# Designing an antibody Fv against an NlpC/P60 domain

The target was an NlpC/P60 domain-containing protein from Pseudomonadota, possibly just one domain of it. The site combined a short helix, carrying aromatic residues and arginines, with the loops beside it.

Target sequence: MRALILSEARSWIGTPYHHQMSVKGAGCDCLGLVRGVWRALCGPEPEVLPPYAPDWSERTGIDTLSAAAGRWLVPLEALHARPGDVLLFRYAPNGFARHCAILSEPDRILHAWRGQSVCETALGPFWRRRISGAYAFPQN

Starting Fv: VH: QVQLVQSGAEVKKPGASVKVSCKASGYNFTDNVINWVRQAPGQGLEWMGEIWPSEDTTYYDEKFQGRVTMTRDTSISTAYMELSRLRSDDTAVYYCARENIFQDAPLDYWGQGTTVTVSS VL: DIQMTQSPSFLSASVGDRVTITCRASQSIGGELAWYQQKPEKAPKRLIYKANSLDSGVPSRFSGSGSGTEFTLTISSLQPEDFATYYCQQFVSQALTFGQGTKLEIK

This is the structural model for those sequences.
């Protein structure tokens, strides 16, 4: 299962960044990558996500990315995350989750970032200090 | 082409403040962290603190806590470092440097440095 | 705070020599170490990050090694343009710290 997650996620490398999109090779955002892997391995998405603005967590006062992750995925302790698991990141201390990635190796992540395409980058001290949650894809 | 261009040399009296600017180009200014490092004449490098322009979040070294303020203006891709209550031992070259959050690695590009001289 | 100690503080060597500079951390930093070169009246330039990753445009005679608490920068065949001061720096803690520097002079 984890090998299939990583194989699918890596097939998205080079997909251009587009807000709210999830189409391999054409566009995705950080959530769109996770959604794409979900569709490939878990089946139809469990809910139709409403349009979201870049500041939607601030407008609602709710950590909407973390809440969605809790509904779709299986929560786990960040210390126990393994390749194939999803990581959420906060930007500010005590802030809401603002970014997500798929752990690809103990020290690397796969993600989409504004102004970039889907790529694999380092998971080091900067990002590790900002992990706000970890989640596994569900098993059949 | 990533560049960090700093403001010019300054001469100050003890007790004054100095504000050094660092204008970034060649990358998305809000995506990476700006660190400030100083070097007194004939001495080594001393880290002062950092600012992440995306969240306007700062961390200062304990030595400078209460005297240093780091800010930014994202509309002109510029970071600022202000040091107050200057002393003669604040005479140094002050550098801004970029922390590359995608390499998750320190200080890949440096400004040219700003000489600040504090003398009575 | 993580203290970084370099040795030697001063080194004199000839063109063509193999030069080694050592950096020791007061606690384990894994591989989160960078090396910088600073020439007189210039800003520092990063040579190596993550202990052994060579920056683009840096000559292959430069290499880094080590992990945990002990690290080395090696110049395999010293060139005249390598006259500089070299600094190590840890990137584990929120507060970054530099070694005190190693001044390399060419005979």
């Amino acid at each position: 299962m984890r090998a299939l997650i990583l194989s699918e996620a890596r097939s998205w490398i080079g997909t251009p960044y587009h807000h709210q999109m999830s189409v391999k090779g054409a566009g995705c955002d950080c959530l769109g990558l996770v959604r794409g892997v979900w569709r490939a391995l878990c089946g139809p998405e469990p809910e139709v996500l409403p349009p979201y603005a870049p500041d939607w967590s601030e407008r609602t006062g709710i950590d909407t990315l973390s809440a969605a992750a809790g509904r779709w995925l299986v929560p786990l302790e960040a210390l126990h995350a393994r390749p194939g698991d999803v990581l959420l990141f906060r930007y500010a201390p005590n802030g809401f989750a603002r970014h997500c990635a798929i752990l690809s190796e103990p020290d690397r992540i796969l993600h989409a970032w504004r102004g970039q395409s889907v790529c694999e980058t380092a998971l080091g001290p900067f990002w590790r200090r900002r992990i706000s949650g970890a989640y596994a894809f569900p098993q059949n | 082409q990533v560049q960090l261009v700093q403001s010019g040399a300054e001469v100050k009296k003890p007790g004054a403040s100095v504000k050094v600017s660092c204008k970034a180009s060649g990358y998305n200014f809000t995506d990476n962290v700006i660190n400030w490092v100083r070097q007194a004449p004939g001495q080594g490098l001393e880290w002062m603190g950092e600012i992440w322009p995306s969240e306007d979040t700062t961390y200062y070294d304990e030595k400078f806590q209460g005297r240093v303020t780091m800010t930014r203006d994202t509309s002109i891709s510029t970071a600022y470092m202000e040091l107050s209550r200057l002393r003669s031992d604040d005479t140094a070259v002050y550098y801004c440097a970029r922390e590359n959050i995608f390499q998750d690695a320190p200080l890949d590009y440096w400004g040219q440095g700003t000489t600040v001289t504090v003398s009575s | 705070d993580i203290q970084m100690t370099q040795s030697p503080s001063f080194l004199s060597a000839s063109v063509g020599d193999r030069v080694t500079i050592t950096c020791r951390a007061s606690q384990s930093i894994g591989g989160e170490l960078a090396w910088y070169q600073q020439k007189p009246e210039k800003a520092p330039k990063r040579l190596i990050y993550k202990a052994n990753s060579l920056d683009s445009g840096v000559p292959s005679r430069f290499s880094g090694s080590g992990s945990g608490t002990e690290f080395t920068l090696t110049i395999s065949s010293l060139q005249p343009e390598d006259f500089a001061t070299y600094y190590c720096q840890q990137f584990v803690s929120q507060a970054l710290t530099f070694g005190q520097g190693t001044k390399l002079e060419i005979k």

All binding outcomes here were computed from the interfaces of predicted structures, and nothing was measured. Numbering is sequential along each chain. Binder residues are marked heavy or light, and unmarked residues belong to the target.

At the start, CDR-H3 lay against W113 and the beginning of the P125–R130 helix. CDR-H1 touched W113 and F126, CDR-H2 reached Y91, R98, F126 and R130, and the light chain met P125 and R129.

## The heavy loops around Y91, W113 and F126

The first variant, heavy N28Y/V33W, ranked far worse than the starting Fv. In CDR-H1, heavy N28 had only grazed R114, while heavy V33 had rested on F126. The variant could not be placed reliably on the target. Tryptophan may have been too bulky beside F126, but neither mutation was tested alone.

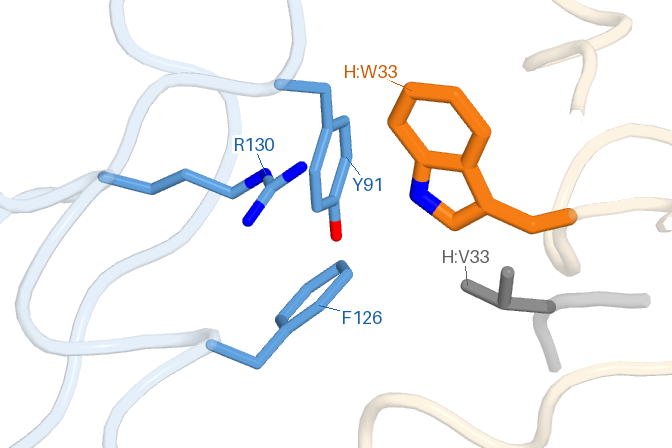
Heavy V33W is shown with target Y91, F126 and R130, with the old side chain gray, the new one orange and the target residues blue. Throughout, dashed lines are the polar contacts of just the one model drawn; only those that persist from model to model count as bonds in the text.

Heavy E55A/I101V/D104E was also expected to be a much weaker binder. Heavy E55 had formed a salt bridge with R98, heavy I101 had lain against W113, F126 and W127, and heavy D104 had hydrogen-bonded to the backbone of G124, F126 and W127. No dependable pose emerged. Aspartate suits the exposed amides at the start of a helix, and the longer glutamate may have spoiled that geometry.

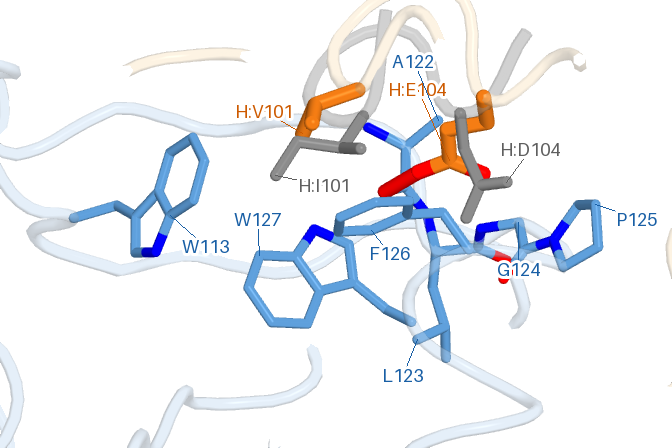
Heavy D104E and I101V are shown with target W113 and the stretch from A122 to W127.

Heavy W52V/E99V left predicted binding about the same and was not kept. In CDR-H2, valine retained the tryptophan's contact with Y91 but lost F126 and R130, while heavy position 99 stayed marginal to F126. New contacts elsewhere, including a salt bridge from heavy E50 to R130, may have offset the loss.

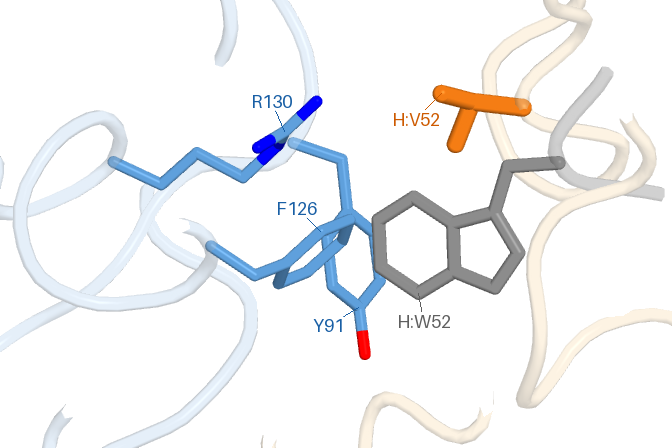
Heavy W52V appears beside target Y91, F126 and R130.

Heavy E55V/I101V ranked better and became the working design. Heavy V55 gave up the R98 salt bridge but stayed on Y91, and heavy V101 preserved both the aromatic contacts and the backbone hydrogen bond to W127. Heavy N28 and T30 gained hydrogen bonds to R114, so the benefit may have been indirect. Since heavy I101V was tolerated here, it probably did not cause the earlier triple mutant's failure by itself.

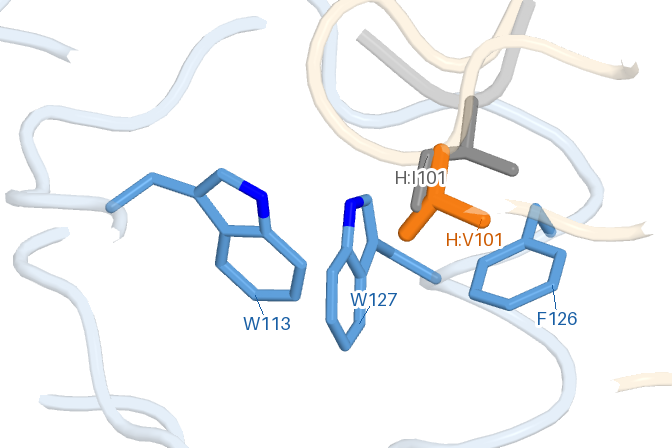
Heavy I101V is drawn with target W113, F126 and W127.

With heavy D31W/F102T/D104K, predicted binding was far weaker than for the working design. Heavy D31 had paired with R114, heavy F102 had covered H111, W113, Q116, C119 and T121, and heavy D104 had capped the helix. The pose became uncertain. Lysine cannot accept the capping hydrogen bonds, although losing the salt bridge or the ring could also have mattered.

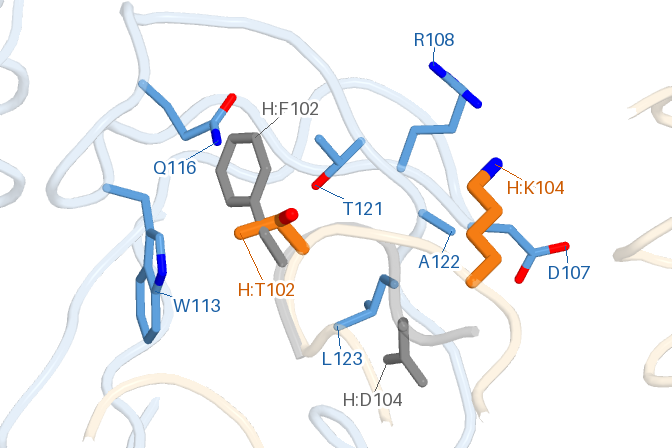
Heavy D104K and F102T are laid onto the earlier design's pose, near target residues including W113, Q116, T121 and A122.

Heavy V55I/E99G/F102H was computed to be strongly unfavorable. It altered the contact with Y91, a light touch on F126 and the broad patch under heavy F102, and left no trustworthy pose to inspect. Glycine may have loosened CDR-H3, but its effect could not be separated from the others.

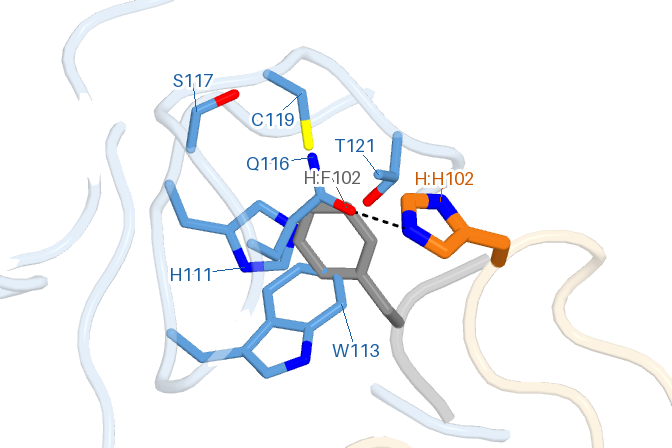
Heavy F102H is shown among target H111, W113, Q116, S117, C119 and T121.

## The light chain and CDR-H3 around P125

Light E32V/K50M was expected to reduce affinity sharply. Light V32 sat against P125 as the glutamate had, and light M50 in CDR-L2 pressed on that proline where lysine had only brushed it. However, the Fv shifted, and CDR-H1 lost its hydrogen bonds and salt bridge to R114. The added hydrophobic contact apparently did not make up for the rearrangement.

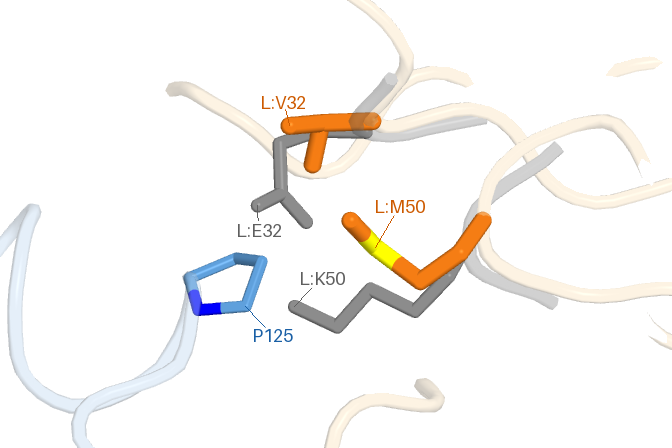
Light E32V and K50M are shown by target P125, with the old binder laid onto the new pose.

Heavy F102T with light F91I ranked far worse. Light I91 in CDR-L3 settled onto P125, which phenylalanine had hardly reached, but heavy T102 traded the ring's packing and a backbone hydrogen bond to T121 for a faint touch on A122. The pose moved and the R114 bonds disappeared. Leaving the T121 patch unengaged was a plausible cost.

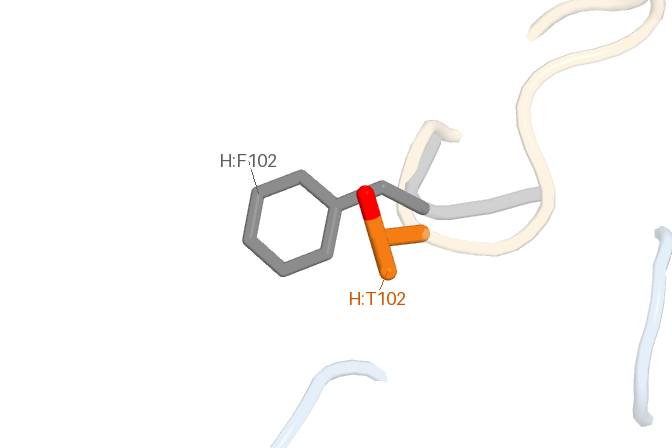
Heavy F102T is shown with the old binder laid onto the new pose and no target residue near enough to draw.

For light E32D/S93D, predicted binding was again much weaker. Light D32 kept P125 and added a salt bridge to R128, while light position 93 remained at the fringe of R129. Acids looked like a chemical match for these arginines, but the new ion pair came with a displaced Fv and the loss of the R114 bonds.

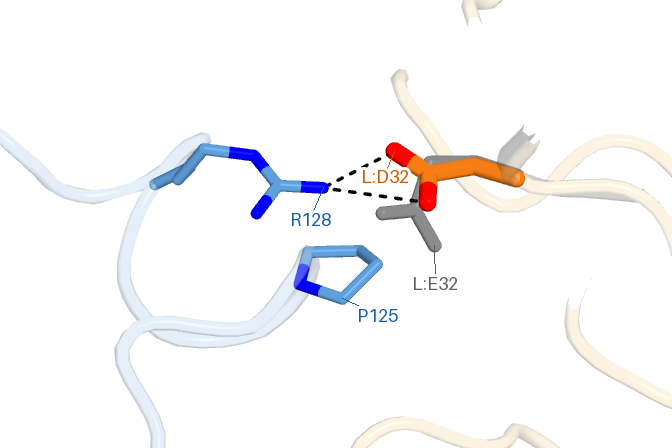
Light D32 from the E32D mutation appears with target P125 and R128, the old binder laid onto the new pose.

Combining heavy E99M with light K50L was computed to be highly unfavorable. Methionine made fuller contact with F126 than glutamate had, while leucine lost the lysine's slight contact around P125. Heavy V101 lost its packing and backbone hydrogen bond to W127, and heavy D31 its salt bridge to R114. Tighter packing at one spot may have unseated the neighboring part of CDR-H3.

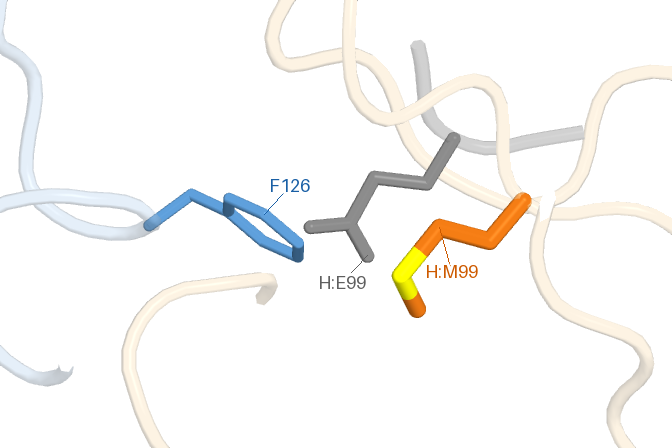
Heavy E99M is drawn next to target F126.

Heavy T30I/S54A with light F91S ranked worse. Isoleucine could not make heavy T30's hydrogen bond to R114, and alanine lost heavy S54's glancing contacts with Y91 and R98. Light S91 reached P125 in a shifted pose, where heavy E50 paired with R129 and R130. Those gains apparently fell short of the losses, which included heavy W52's packing on R130.

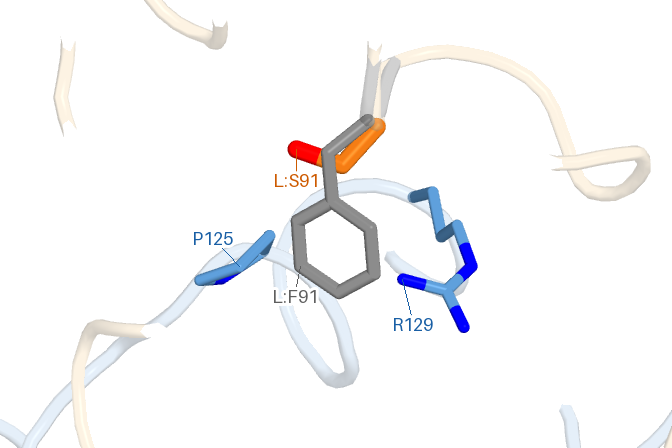
Light F91S is shown with target P125 and R129, the old binder laid onto the new pose.

Heavy F102N with light F91L was expected to enhance affinity, and both mutations entered the working design. Asparagine covered less surface than phenylalanine, but it stayed on T121, hydrogen-bonded to W127 and paired its backbone with that of A122. Light L91 closed onto P125, and the shifted pose let heavy E50 form salt bridges with R129 and R130.

The R114 bonds vanished here too, so their loss alone could not explain the earlier setbacks. The contrast with heavy F102T plus light F91I suggested that asparagine's hydrogen bonds helped, though the light residue also differed.

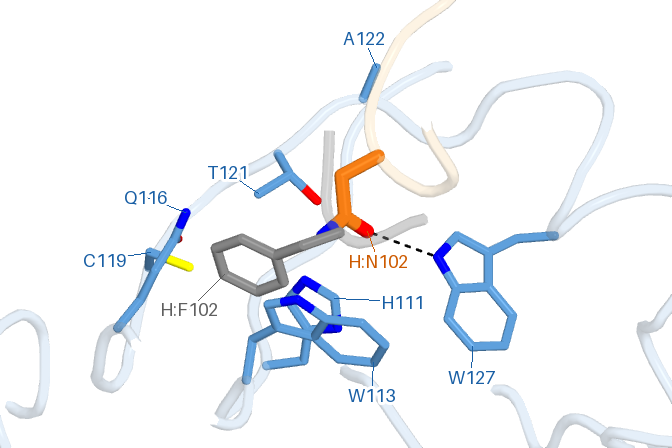
Heavy F102N is shown with target residues including W113, T121, A122 and W127.

Heavy V33A/N102H/Q103S ranked level with this new working design and was not carried forward. Heavy A33 still reached F126, and heavy position 103 remained peripheral. Histidine exchanged the asparagine's hydrogen bonds for packing on W113 alongside T121. It was therefore tolerable in this setting, despite its presence in an earlier variant that fared badly.

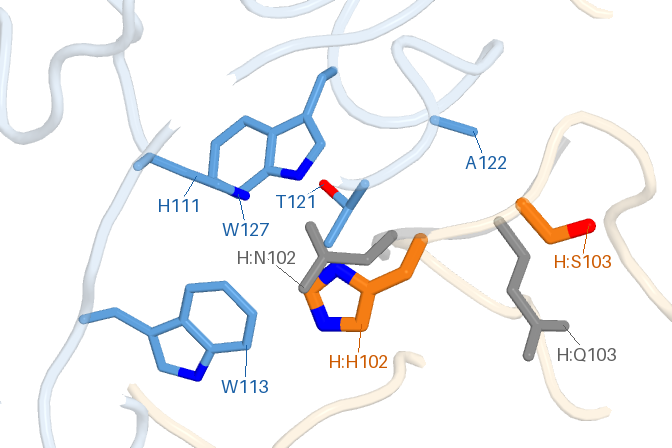
Heavy N102H and Q103S appear with target H111, W113, T121, A122 and W127.

## The helix arginines and the rim of the site

Heavy V55A with light L91K was expected to be a weaker binder. Alanine maintained the Y91 contact. Lysine left P125 and made a backbone hydrogen bond to R129, but brought its positive charge close to that arginine. Heavy E50 and E99 both lost their salt bridges to R129, making the added charge the likelier cause.

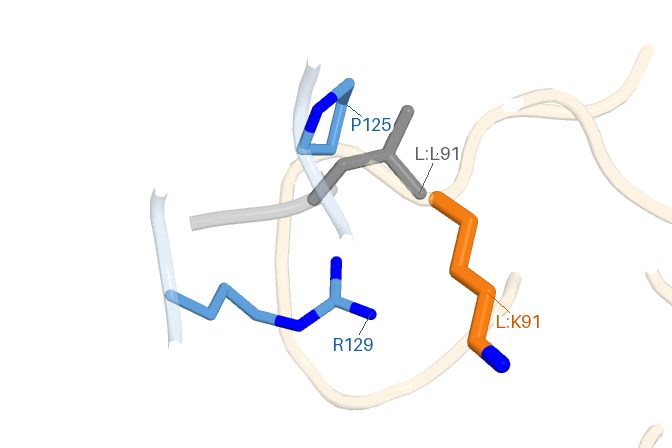
Light L91K is drawn with target P125 and R129.

Heavy W52I with light E32W/Q94M was computed to be favorable and became the working design. Heavy I52 touched Y91, W113 and F126, just as the larger tryptophan had. Light W32 replaced a salt bridge to R128 with packing against P125 and R128. Light M94 gave up a hydrogen bond to the R129 backbone, stayed on P93 and lay along R129 and R130. Arginine's aliphatic stem and flat head can both support such packing, which may explain the gain, although no mutation was isolated.

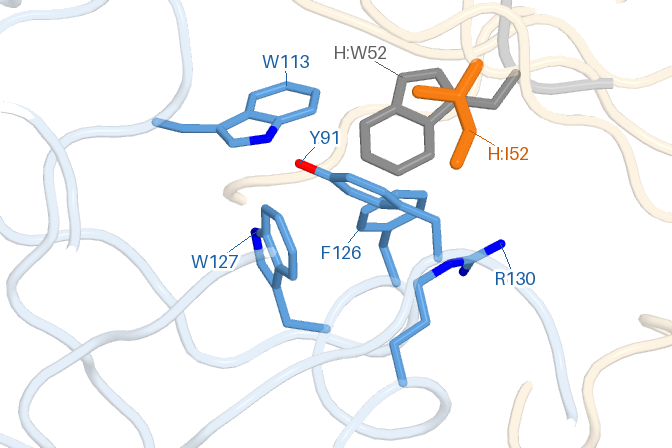
Heavy W52I is shown among target Y91, W113, F126, W127 and R130.

Heavy S54E with light V92H made no appreciable difference to predicted binding, so the working design stood. Glutamate turned a slight contact with R114 into packing and a salt bridge, while histidine skimmed R129 as valine had. The cost of stripping water from the charges may have cancelled the ion pair's benefit.

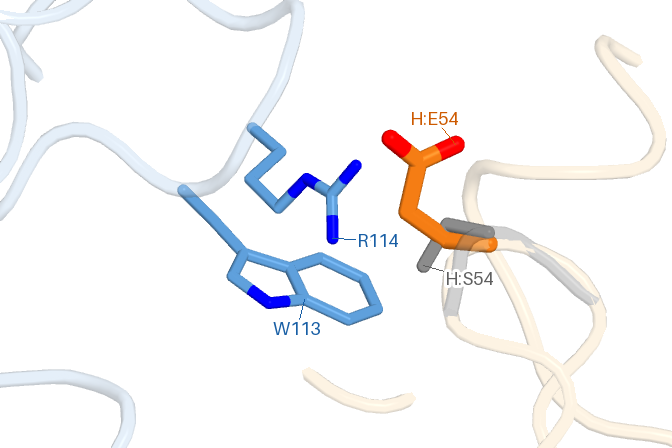
Heavy S54E appears beside target W113 and R114.

Heavy Q103T with light V92H ranked about the same and was not retained. Both positions stayed at the edge of the interface, the heavy one near A122, G124 and P125 and the light one near R129. Heavy P106 gained contact with P125 while heavy N102 lost hydrogen bonds to T121 and W127, possibly an even trade.

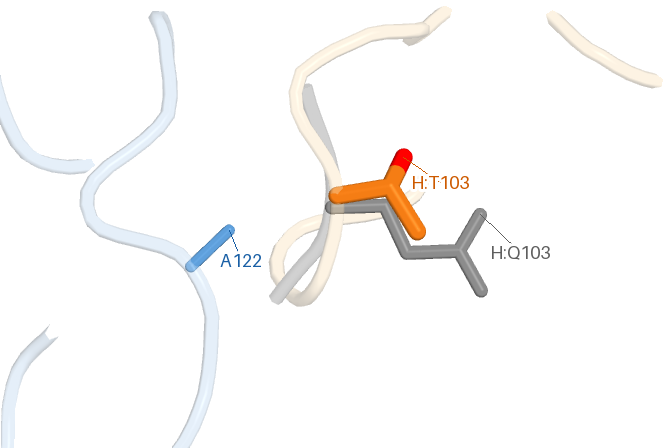
Heavy Q103T is shown with target A122.

## The interface as a whole

The best design carried heavy W52I/E55V/I101V/F102N and light E32W/F91L/Q94M. It ranked far better than the start, and its interface was predicted with confidence.

Final Fv: VH: QVQLVQSGAEVKKPGASVKVSCKASGYNFTDNVINWVRQAPGQGLEWMGEIIPSVDTTYYDEKFQGRVTMTRDTSISTAYMELSRLRSDDTAVYYCARENVNQDAPLDYWGQGTTVTVSS VL: DIQMTQSPSFLSASVGDRVTITCRASQSIGGWLAWYQQKPEKAPKRLIYKANSLDSGVPSRFSGSGSGTEFTLTISSLQPEDFATYYCQQLVSMALTFGQGTKLEIK

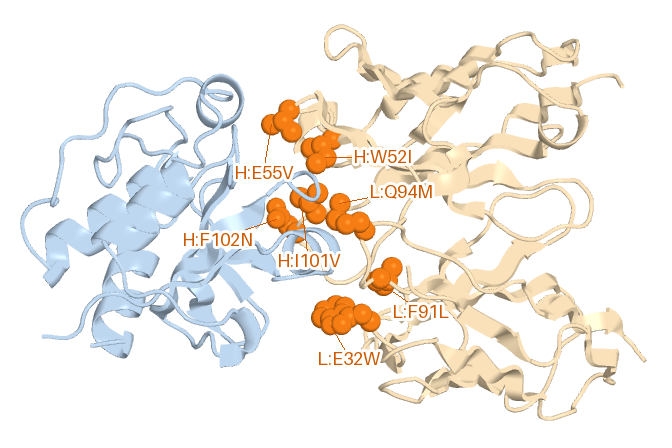
The final complex is shown with the target pale blue, the binder pale orange and the side chains that differ from the start as orange spheres.

The predictions favored modest aliphatic side chains at heavy 33, 52, 55 and 101 over the aromatic patch of Y91, W113 and F126. Beside it, they favored a residue at heavy 102 that stayed on T121, with asparagine adding hydrogen bonds. On the helix, the preferred arrangement combined acids at heavy 50 and 99, facing R129 and R130, with nonpolar packing from the light chain: tryptophan at 32 on P125 and R128, leucine at 91 on P125, and methionine at 94 along P93, R129 and R130.

The changes to avoid were less certain, because every variant combined mutations. The predictions went against variants with tryptophan at heavy 33, threonine at heavy 102 or an added positive charge beside R129. They also went against those replacing heavy D104 while it capped the helix, although it was no longer a main contact in the final pose. An extra salt bridge at the rim gave no assurance of stronger predicted binding, so each new contact was best judged together with what the rest of the Fv gained or lost.